# Side-chain substitutions in a minibinder against a Simkania AraC family regulator

The starting design is a helical minibinder of 88 residues that lays its first helix across an AraC family transcriptional regulator from Simkania. All structures and binding effects described here are computed rather than measured, and may be mistaken.

Target, possibly a single domain of the protein: MNYSIASNVVVKKAFTLIGPQVRTQNIPGKADKDIPSLWGQVMGQNMLSQIEHPSSETIYALYSGYEGDYTLPYDCLIGKEVSHLDQIPEGMTAVIIPEQSYQVFKVQGPMPQAIFEMWQHIWENDTALKRTYTFDFEVYNSPTDVDIYISIS

Starting design: NEEEREKKRMAFFILLTIIYVFFYFAGESPNPEEQLEQFEQFFEFFSTEKIRKLFKDQGGEELLEEFISVAKKKIEELKEKIEKEEKQ

Co-folded model of the target and the binder:
């Protein structure tokens, strides 16, 4: 089965995500424990159901707060979009993502292989994409309806 | 080299996110045949030697085996459920 790679540049208006967040780094002993722990909270405590007025049930995995690129510390948030910043449930944070440009990659093909291969494509083209390392995120409408947004200048 | 090691660490952490997202959504399909296909694709991908070696090299082998075991059990449950429904 052939995968399709489809991407385009989008200017996305500012939006707000709410969810639990952890600061981590891609080194042994950090992200390999922090990210499972974050997901354990989301699933084990049904945390995302505590968000009272989500714009949708879409799940976002947000990578932000970069100290540089992917080799330095960053924040990971699992959450949902909200249209208004009213109450933040205990144990959660809100991140306001400003209006900016993204290269948007629509993931098509058998899952999870297609998602993984899309990330490999992004890594192989890191410099050519002119990544800014401000806000990158995955948009999960379902296990098979996934887009990846990569911030660019 | 260092760039290649950094890419492998990134790959490992993206794969962890993929696994957890998969299990977050795993119970939402109303169609057991569709769920079975999703779990079989998961099991096949994560059972490959390439992925097992990546997880082993990053210290995540036990975690990966746990996910594979859960997926395998779910595959057997779904096969039994589908077989029962076909006999009705």
């Amino acid at each position: 089965m052939n995968y399709s790679i489809a991407s385009n540049v989008v200017v996305k208006k500012a939006f707000t995500l709410i969810g639990p967040q952890v600061r981590t780094q891609n080194i042994p002993g950090k992200a390999d424990k922090d990210i499972p722990s974050l997901w354990g909270q989301v699933m084990g405590q049904n945390m995302l159901s505590q968000i009272e007025h989500p714009s949708s049930e879409t799940i976002y995995a947000l990578y932000s707060g970069y100290e540089g690129d992917y080799t330095l510390p960053y924040d990971c948030l699992i959450g949902k979009e909200v249209s208004h910043l009213d109450q933040i449930p205990e144990g959660m944070t809100a991140v306001i993502i400003p209006e900016q440009s993204y290269q948007v990659f629509k993931v098509q093909g058998p899952m999870p292989q297609a998602i993984f291969e899309m990330w490999q494509h992004i890594w192989e083209n890191d410099t050519a994409l002119k990544r800014t390392y401000t806000f990158d995120f995955e948009v999960y409408n379902s296990p098979t309806d996934v887009d990846i947004y990569i911030s660019i200048s | 080299n260092e760039e290649e090691r950094e890419k492998k660490r990134m790959a490992f952490f993206i794969l962890l996110t993929i696994i957890y997202v998969f299990f977050y959504f795993a119970g939402e399909s109303p169609n057991p045949e569709e769920q079975l296909e999703q779990f079989e694709q998961f099991f096949e991908f994560f059972s490959t030697e390439k992925i097992r070696k990546l997880f082993k090299d990053q210290g995540g082998e036990e975690l990966l085996e746990e996910f594979i075991s859960v997926a395998k059990k779910k595959i057997e449950e779904l096969k039994e459920k589908i077989e029962k429904e076909e006999k009705q």

Near the start of helix 1, binder Met10 and Ile14 meet target Trp123, while further along binder Tyr20 and Val21 lie against target Trp39. In helix 2, binder Phe45 and Phe46 cover the target surface around Pro112.

## Contacts along helix 1

The variant combining Tyr24Arg and Phe25Met, modelled with the target, is seemingly a far weaker binder than the starting design. Binder Tyr24 originally rests on target Val42, Met43 and Ile59, and binder Phe25 on target Ile59, Ser142 and Pro143. The variant cannot be placed reliably. A charged arginine may suit this largely nonpolar patch poorly, but the two effects cannot be separated. The starting sequence remains the working design.

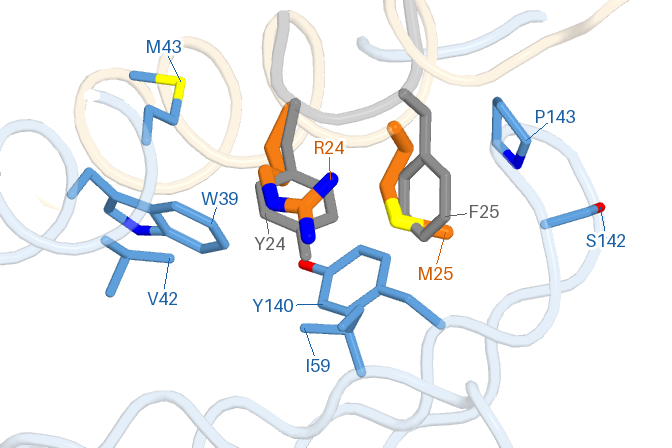
Tyr24Arg and Phe25Met near target Val42, Met43, Ile59 and Pro143, with old side chains gray, new ones orange and target residues blue. In every panel, a dashed line is a polar contact in that particular model; the discussion ignores those that don't recur across predictions.

If Val21Leu is made, binding is predicted to improve. Like valine, leucine lies against target Trp39 and Tyr140, and its extra carbon probably fills the space beside these rings more fully. Binder Phe22 and Phe42 also gain contact with target Pro112, although binder Phe45 loses it. Leu21 enters the working design.

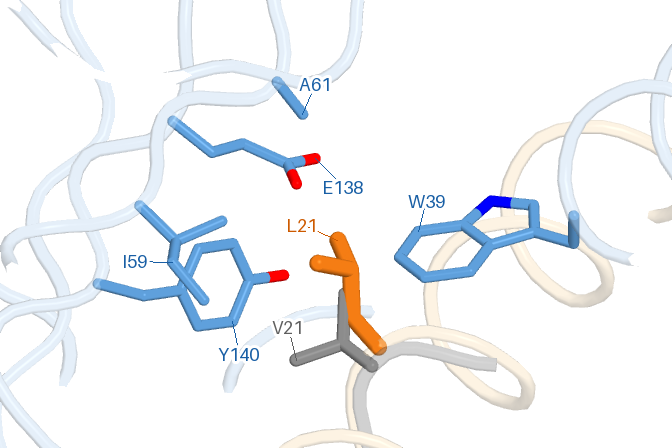
Val21Leu with target Trp39, Ile59, Ala61, Glu138 and Tyr140.

The Phe13Leu variant looks, in prediction, like a worse binder than the working design. The phenyl ring spans target Asn26, Ile27, Ala31 and Asp32, of which leucine reaches only Asn26 and Ala31. The smaller side chain apparently covers too little of this junction between loop and helix, and Phe13 stays.

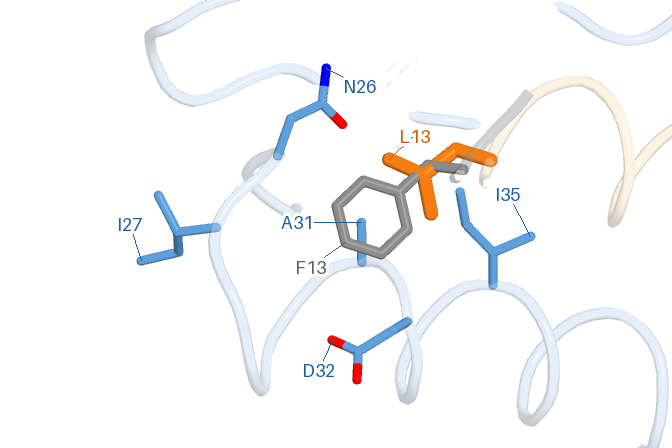
Phe13Leu beside target Asn26, Ile27, Ala31 and Asp32.

When Thr17His is introduced into the working design, computed binding improves greatly. Threonine only grazes target Ile35, Trp39 and Tyr63, whereas histidine settles against target Ile35 and forms a hydrogen bond with target Trp39. The imidazole ring plausibly fills an underused space while offering polar atoms to its lining. His17 is carried forward.

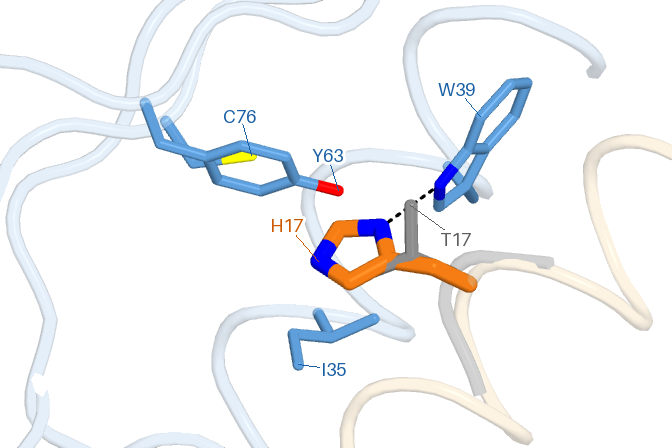
Thr17His among target Ile35, Trp39, Tyr63 and Cys76.

Assuming the binder acquires Met10Arg, the complex is expected to be more stable. Arginine preserves methionine's contacts with target Tyr70 and Trp123, and adds a salt bridge to target Asp126 and a hydrogen bond to target Tyr133. These gains appear to outweigh any repulsion from nearby target Arg131. Arg10 joins the working design.

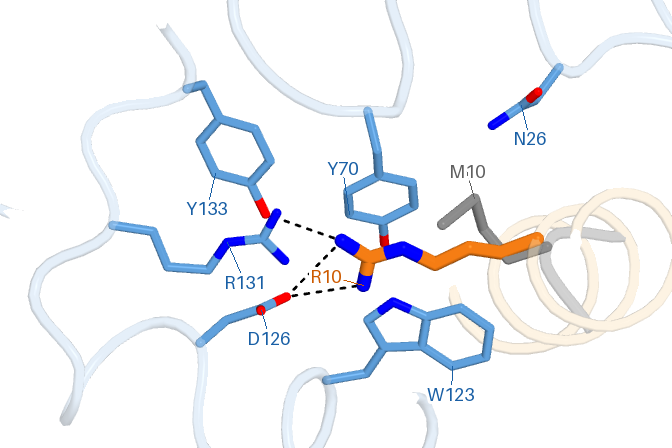
Met10Arg with target Tyr70, Trp123, Asp126, Arg131 and Tyr133.

## The surface around target Phe116 and Trp119

Modelled with the target, the design carrying Leu15Phe and Phe45Thr appears to bind far more weakly. Binder Leu15 and Phe45 approach target Phe116 from different helices, and the latter also touches target Gln113. No dependable binding arrangement emerges for the variant. Crowding at position 15, lost aromatic packing at position 45, or both could be responsible, and neither substitution is kept.

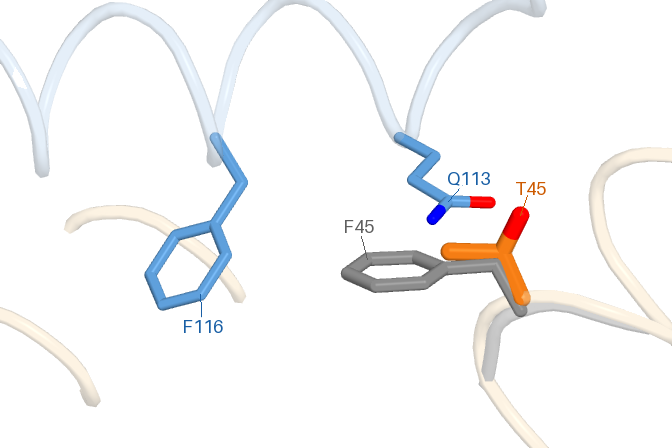
Phe45Thr near target Gln113 and Phe116, with the variant superimposed on the earlier design's pose.

If Ile14Arg is made, predicted binding is about the same. Isoleucine contacts target Phe116, Trp119 and Trp123. Arginine retains the tryptophan contacts, hydrogen-bonds to target Tyr63 and forms a salt bridge with target Glu138. The cost of partly burying a charge may cancel these gains, and binder Arg10 also loses its hydrogen bond to target Tyr133. The working design is unchanged.

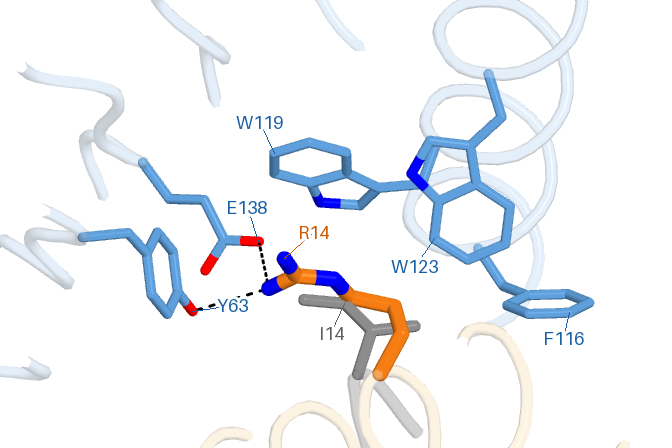
Ile14Arg among target Tyr63, Phe116, Trp119, Trp123 and Glu138.

The variant pairing Ile14Arg with Phe25Ile looks like a better binder than the working design in the predictions. Binder Arg14 again engages target Tyr63 and Glu138, this time also touching target Phe116. Binder Ile25 meets target Ile59, Tyr140 and Pro143, as phenylalanine does. Since Ile14Arg alone is neutral, Phe25Ile appears to make the difference, at least alongside Arg14, although its unchanged partners do not show why. Both substitutions are carried forward.

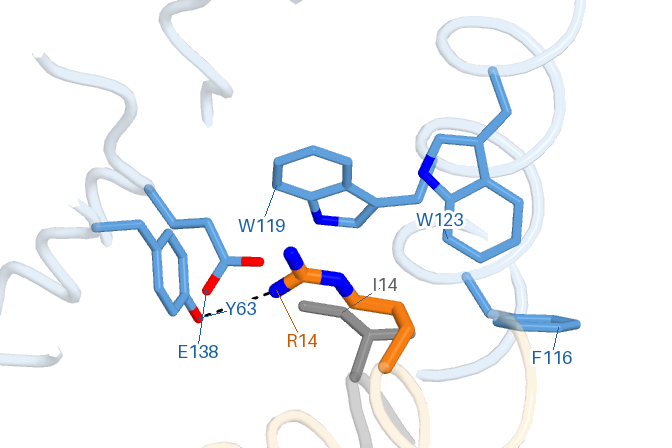
Ile14Arg in the paired design, with target Tyr63, Phe116, Trp119, Trp123 and Glu138.

## The loop at target Pro143

When Ile25Val is introduced, modelled binding is left essentially unchanged. The shorter valine stays against target Tyr140 and Pro143 but no longer reaches target Ile59, which suggests that this particular contact contributes little. The working design retains Ile25.

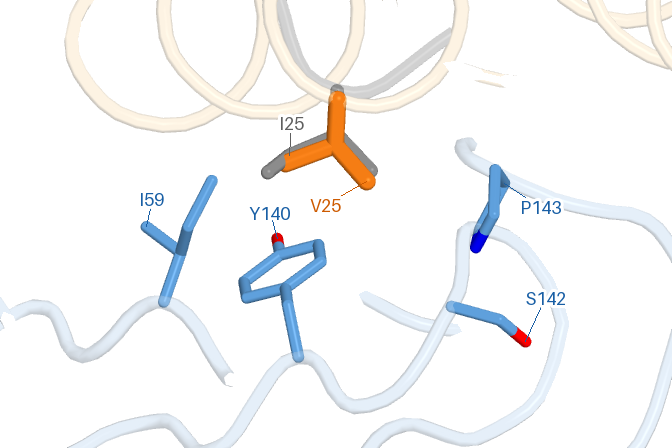
Ile25Val beside target Ile59, Tyr140, Ser142 and Pro143.

Assuming the binder acquires Phe22His, the complex is predicted to be about as stable as before. Both rings lie against target Met111 and Pro112, and histidine exchanges target Pro143 for target Tyr140. The site seems to tolerate a smaller, more polar ring without benefiting from it, and Phe22 stays.

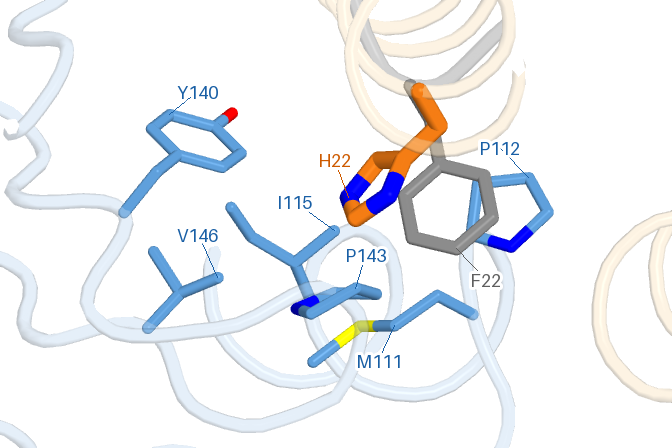
Phe22His with target Met111, Pro112, Tyr140 and Pro143.

The Gln38Asn variant, modelled in the complex, is seemingly a weaker binder. Glutamine extends from helix 2 to target Pro143, whereas asparagine, one methylene shorter, only brushes target Pro143 and Thr144. Reach may therefore matter here, although the salt bridge between binder Arg10 and target Asp126 also disappears. Gln38 is retained.

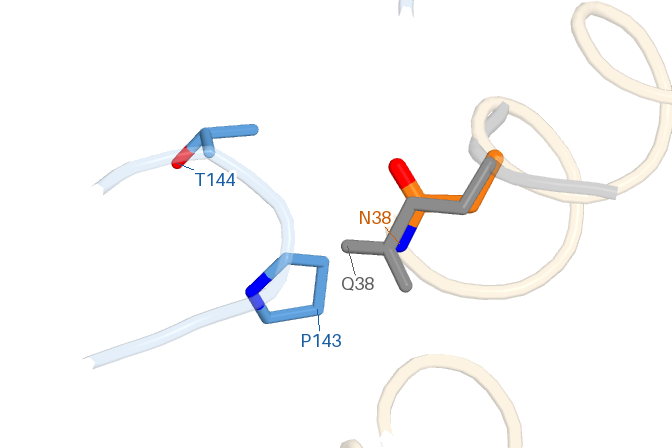
Gln38Asn near target Pro143 and Thr144.

## The target helix from Phe116 to Asp126

If Arg10Val is made, binding is expected to suffer. Valine still touches target Tyr70 and Trp123 and adds target Asn26, but it cannot pair with target Asp126. Binder Arg14 also loses its hydrogen bond to target Tyr63. Both methionine and valine fare worse than arginine, suggesting that nonpolar contact alone underuses this site. Arg10 stays.

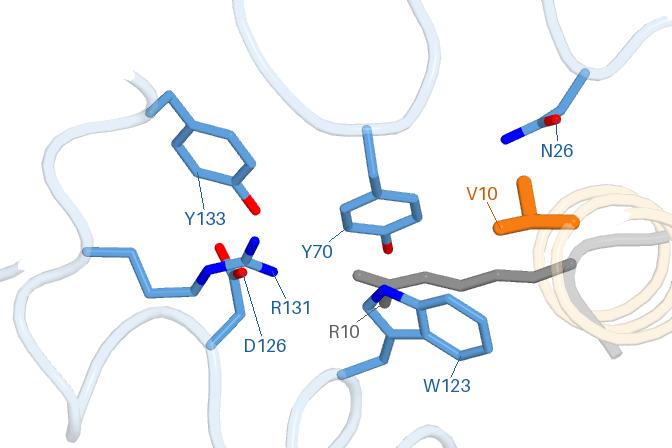
Arg10Val with target Asn26, Tyr70, Trp123 and Asp126.

The design with Arg14Lys and Phe45Ile looks, by computation, like a far worse binder than the working design. Lysine remains against target Trp119 and Trp123 but loses arginine's links to target Tyr63, Phe116 and Glu138, despite having the same charge. At binder position 45, isoleucine keeps target Gln113 but trades target Phe116 for Pro110. Either substitution could account for the decline, and neither is adopted.

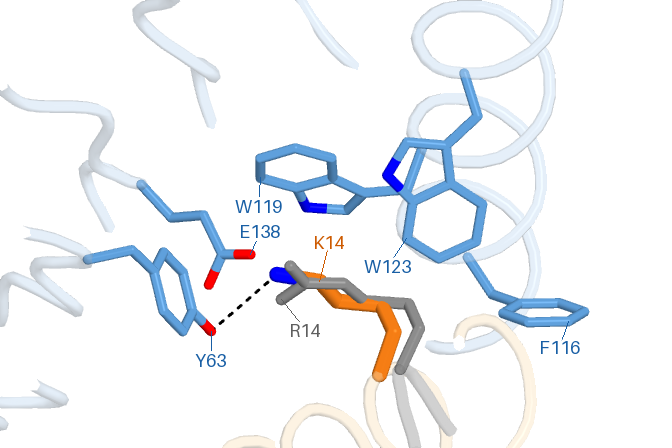
Arg14Lys among target Tyr63, Phe116, Trp119, Trp123 and Glu138.

When Arg14Tyr is introduced, predicted binding hardly changes. Tyrosine keeps the contacts with target Trp119 and Trp123, and replaces the salt bridge with hydrogen bonds to target Glu138 and Trp119. Binder His17 meanwhile switches its hydrogen bond from target Tyr74 to Tyr63. A ring with a polar tip apparently serves as well as a charged chain, and the working design keeps Arg14.

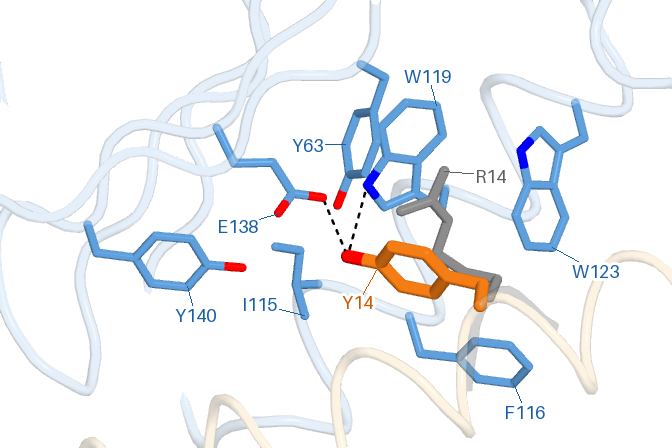
Arg14Tyr with target Tyr63, Trp119, Trp123 and Glu138.

Assuming the binder acquires Leu15Phe alone, the complex is expected to be far less stable. Both side chains touch target Phe116, so the local contacts do not explain the loss. The bulkier ring may shift helix 1, as binder Glu6 loses its hydrogen bond to target Tyr70 and binder Arg10 its salt bridge. However, those same losses accompany the neutral Phe22His. The result suggests that Leu15Phe could explain the poor outcome of its earlier pairing with Phe45Thr. Leu15 is retained.

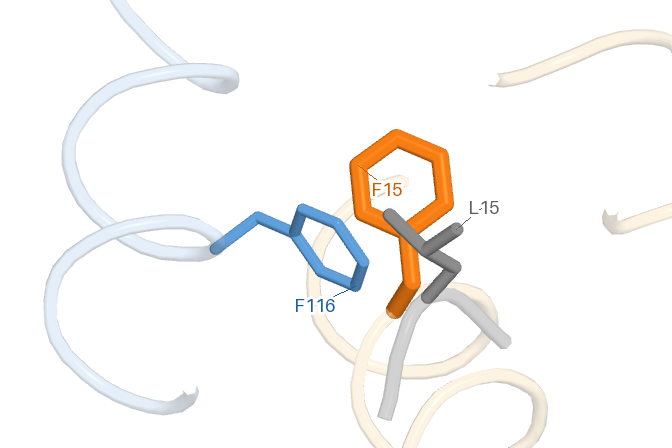
Leu15Phe against target Phe116.

## The interface as a whole

The best design overall carries Met10Arg, Ile14Arg, Thr17His, Val21Leu and Phe25Ile. It is predicted to bind far better than the starting design, and its interface is modelled with confidence.

Final design: NEEEREKKRRAFFRLLHIIYLFFYIAGESPNPEEQLEQFEQFFEFFSTEKIRKLFKDQGGEELLEEFISVAKKKIEELKEKIEKEEKQ

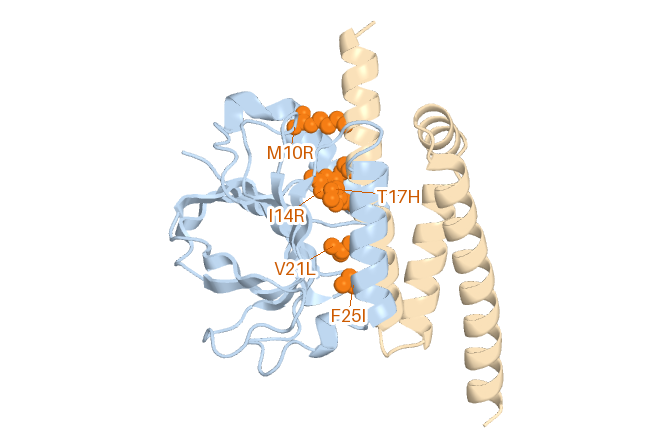
The final complex, with the target pale blue, the binder pale orange and side chains that differ from the start as orange spheres.

The predictions favor a binder whose first helix carries most of the interface, combining nonpolar packing with well-placed polar groups. Histidine at position 17 gives the clearest gain, and in the final complex it lies against target Ile35, Tyr63 and Cys76 and hydrogen-bonds to target Tyr74. Also favored are arginine at binder position 10 to reach target Asp126, phenylalanine at 13, leucine at 15 and 21, and glutamine at 38 in helix 2.

Other binder positions are more permissive. Position 14 accepts isoleucine, arginine or tyrosine in the designs compared, and position 22 accepts phenylalanine or histidine. Alongside Arg14, position 25 does best with a branched aliphatic side chain, either isoleucine or valine.

The predictions argue against a bulky ring at binder position 15 and against shorter side chains at 10, 13 and 38. They also support keeping binder Tyr24 and Phe45 and avoiding lysine at 14, though that evidence comes only from paired substitutions.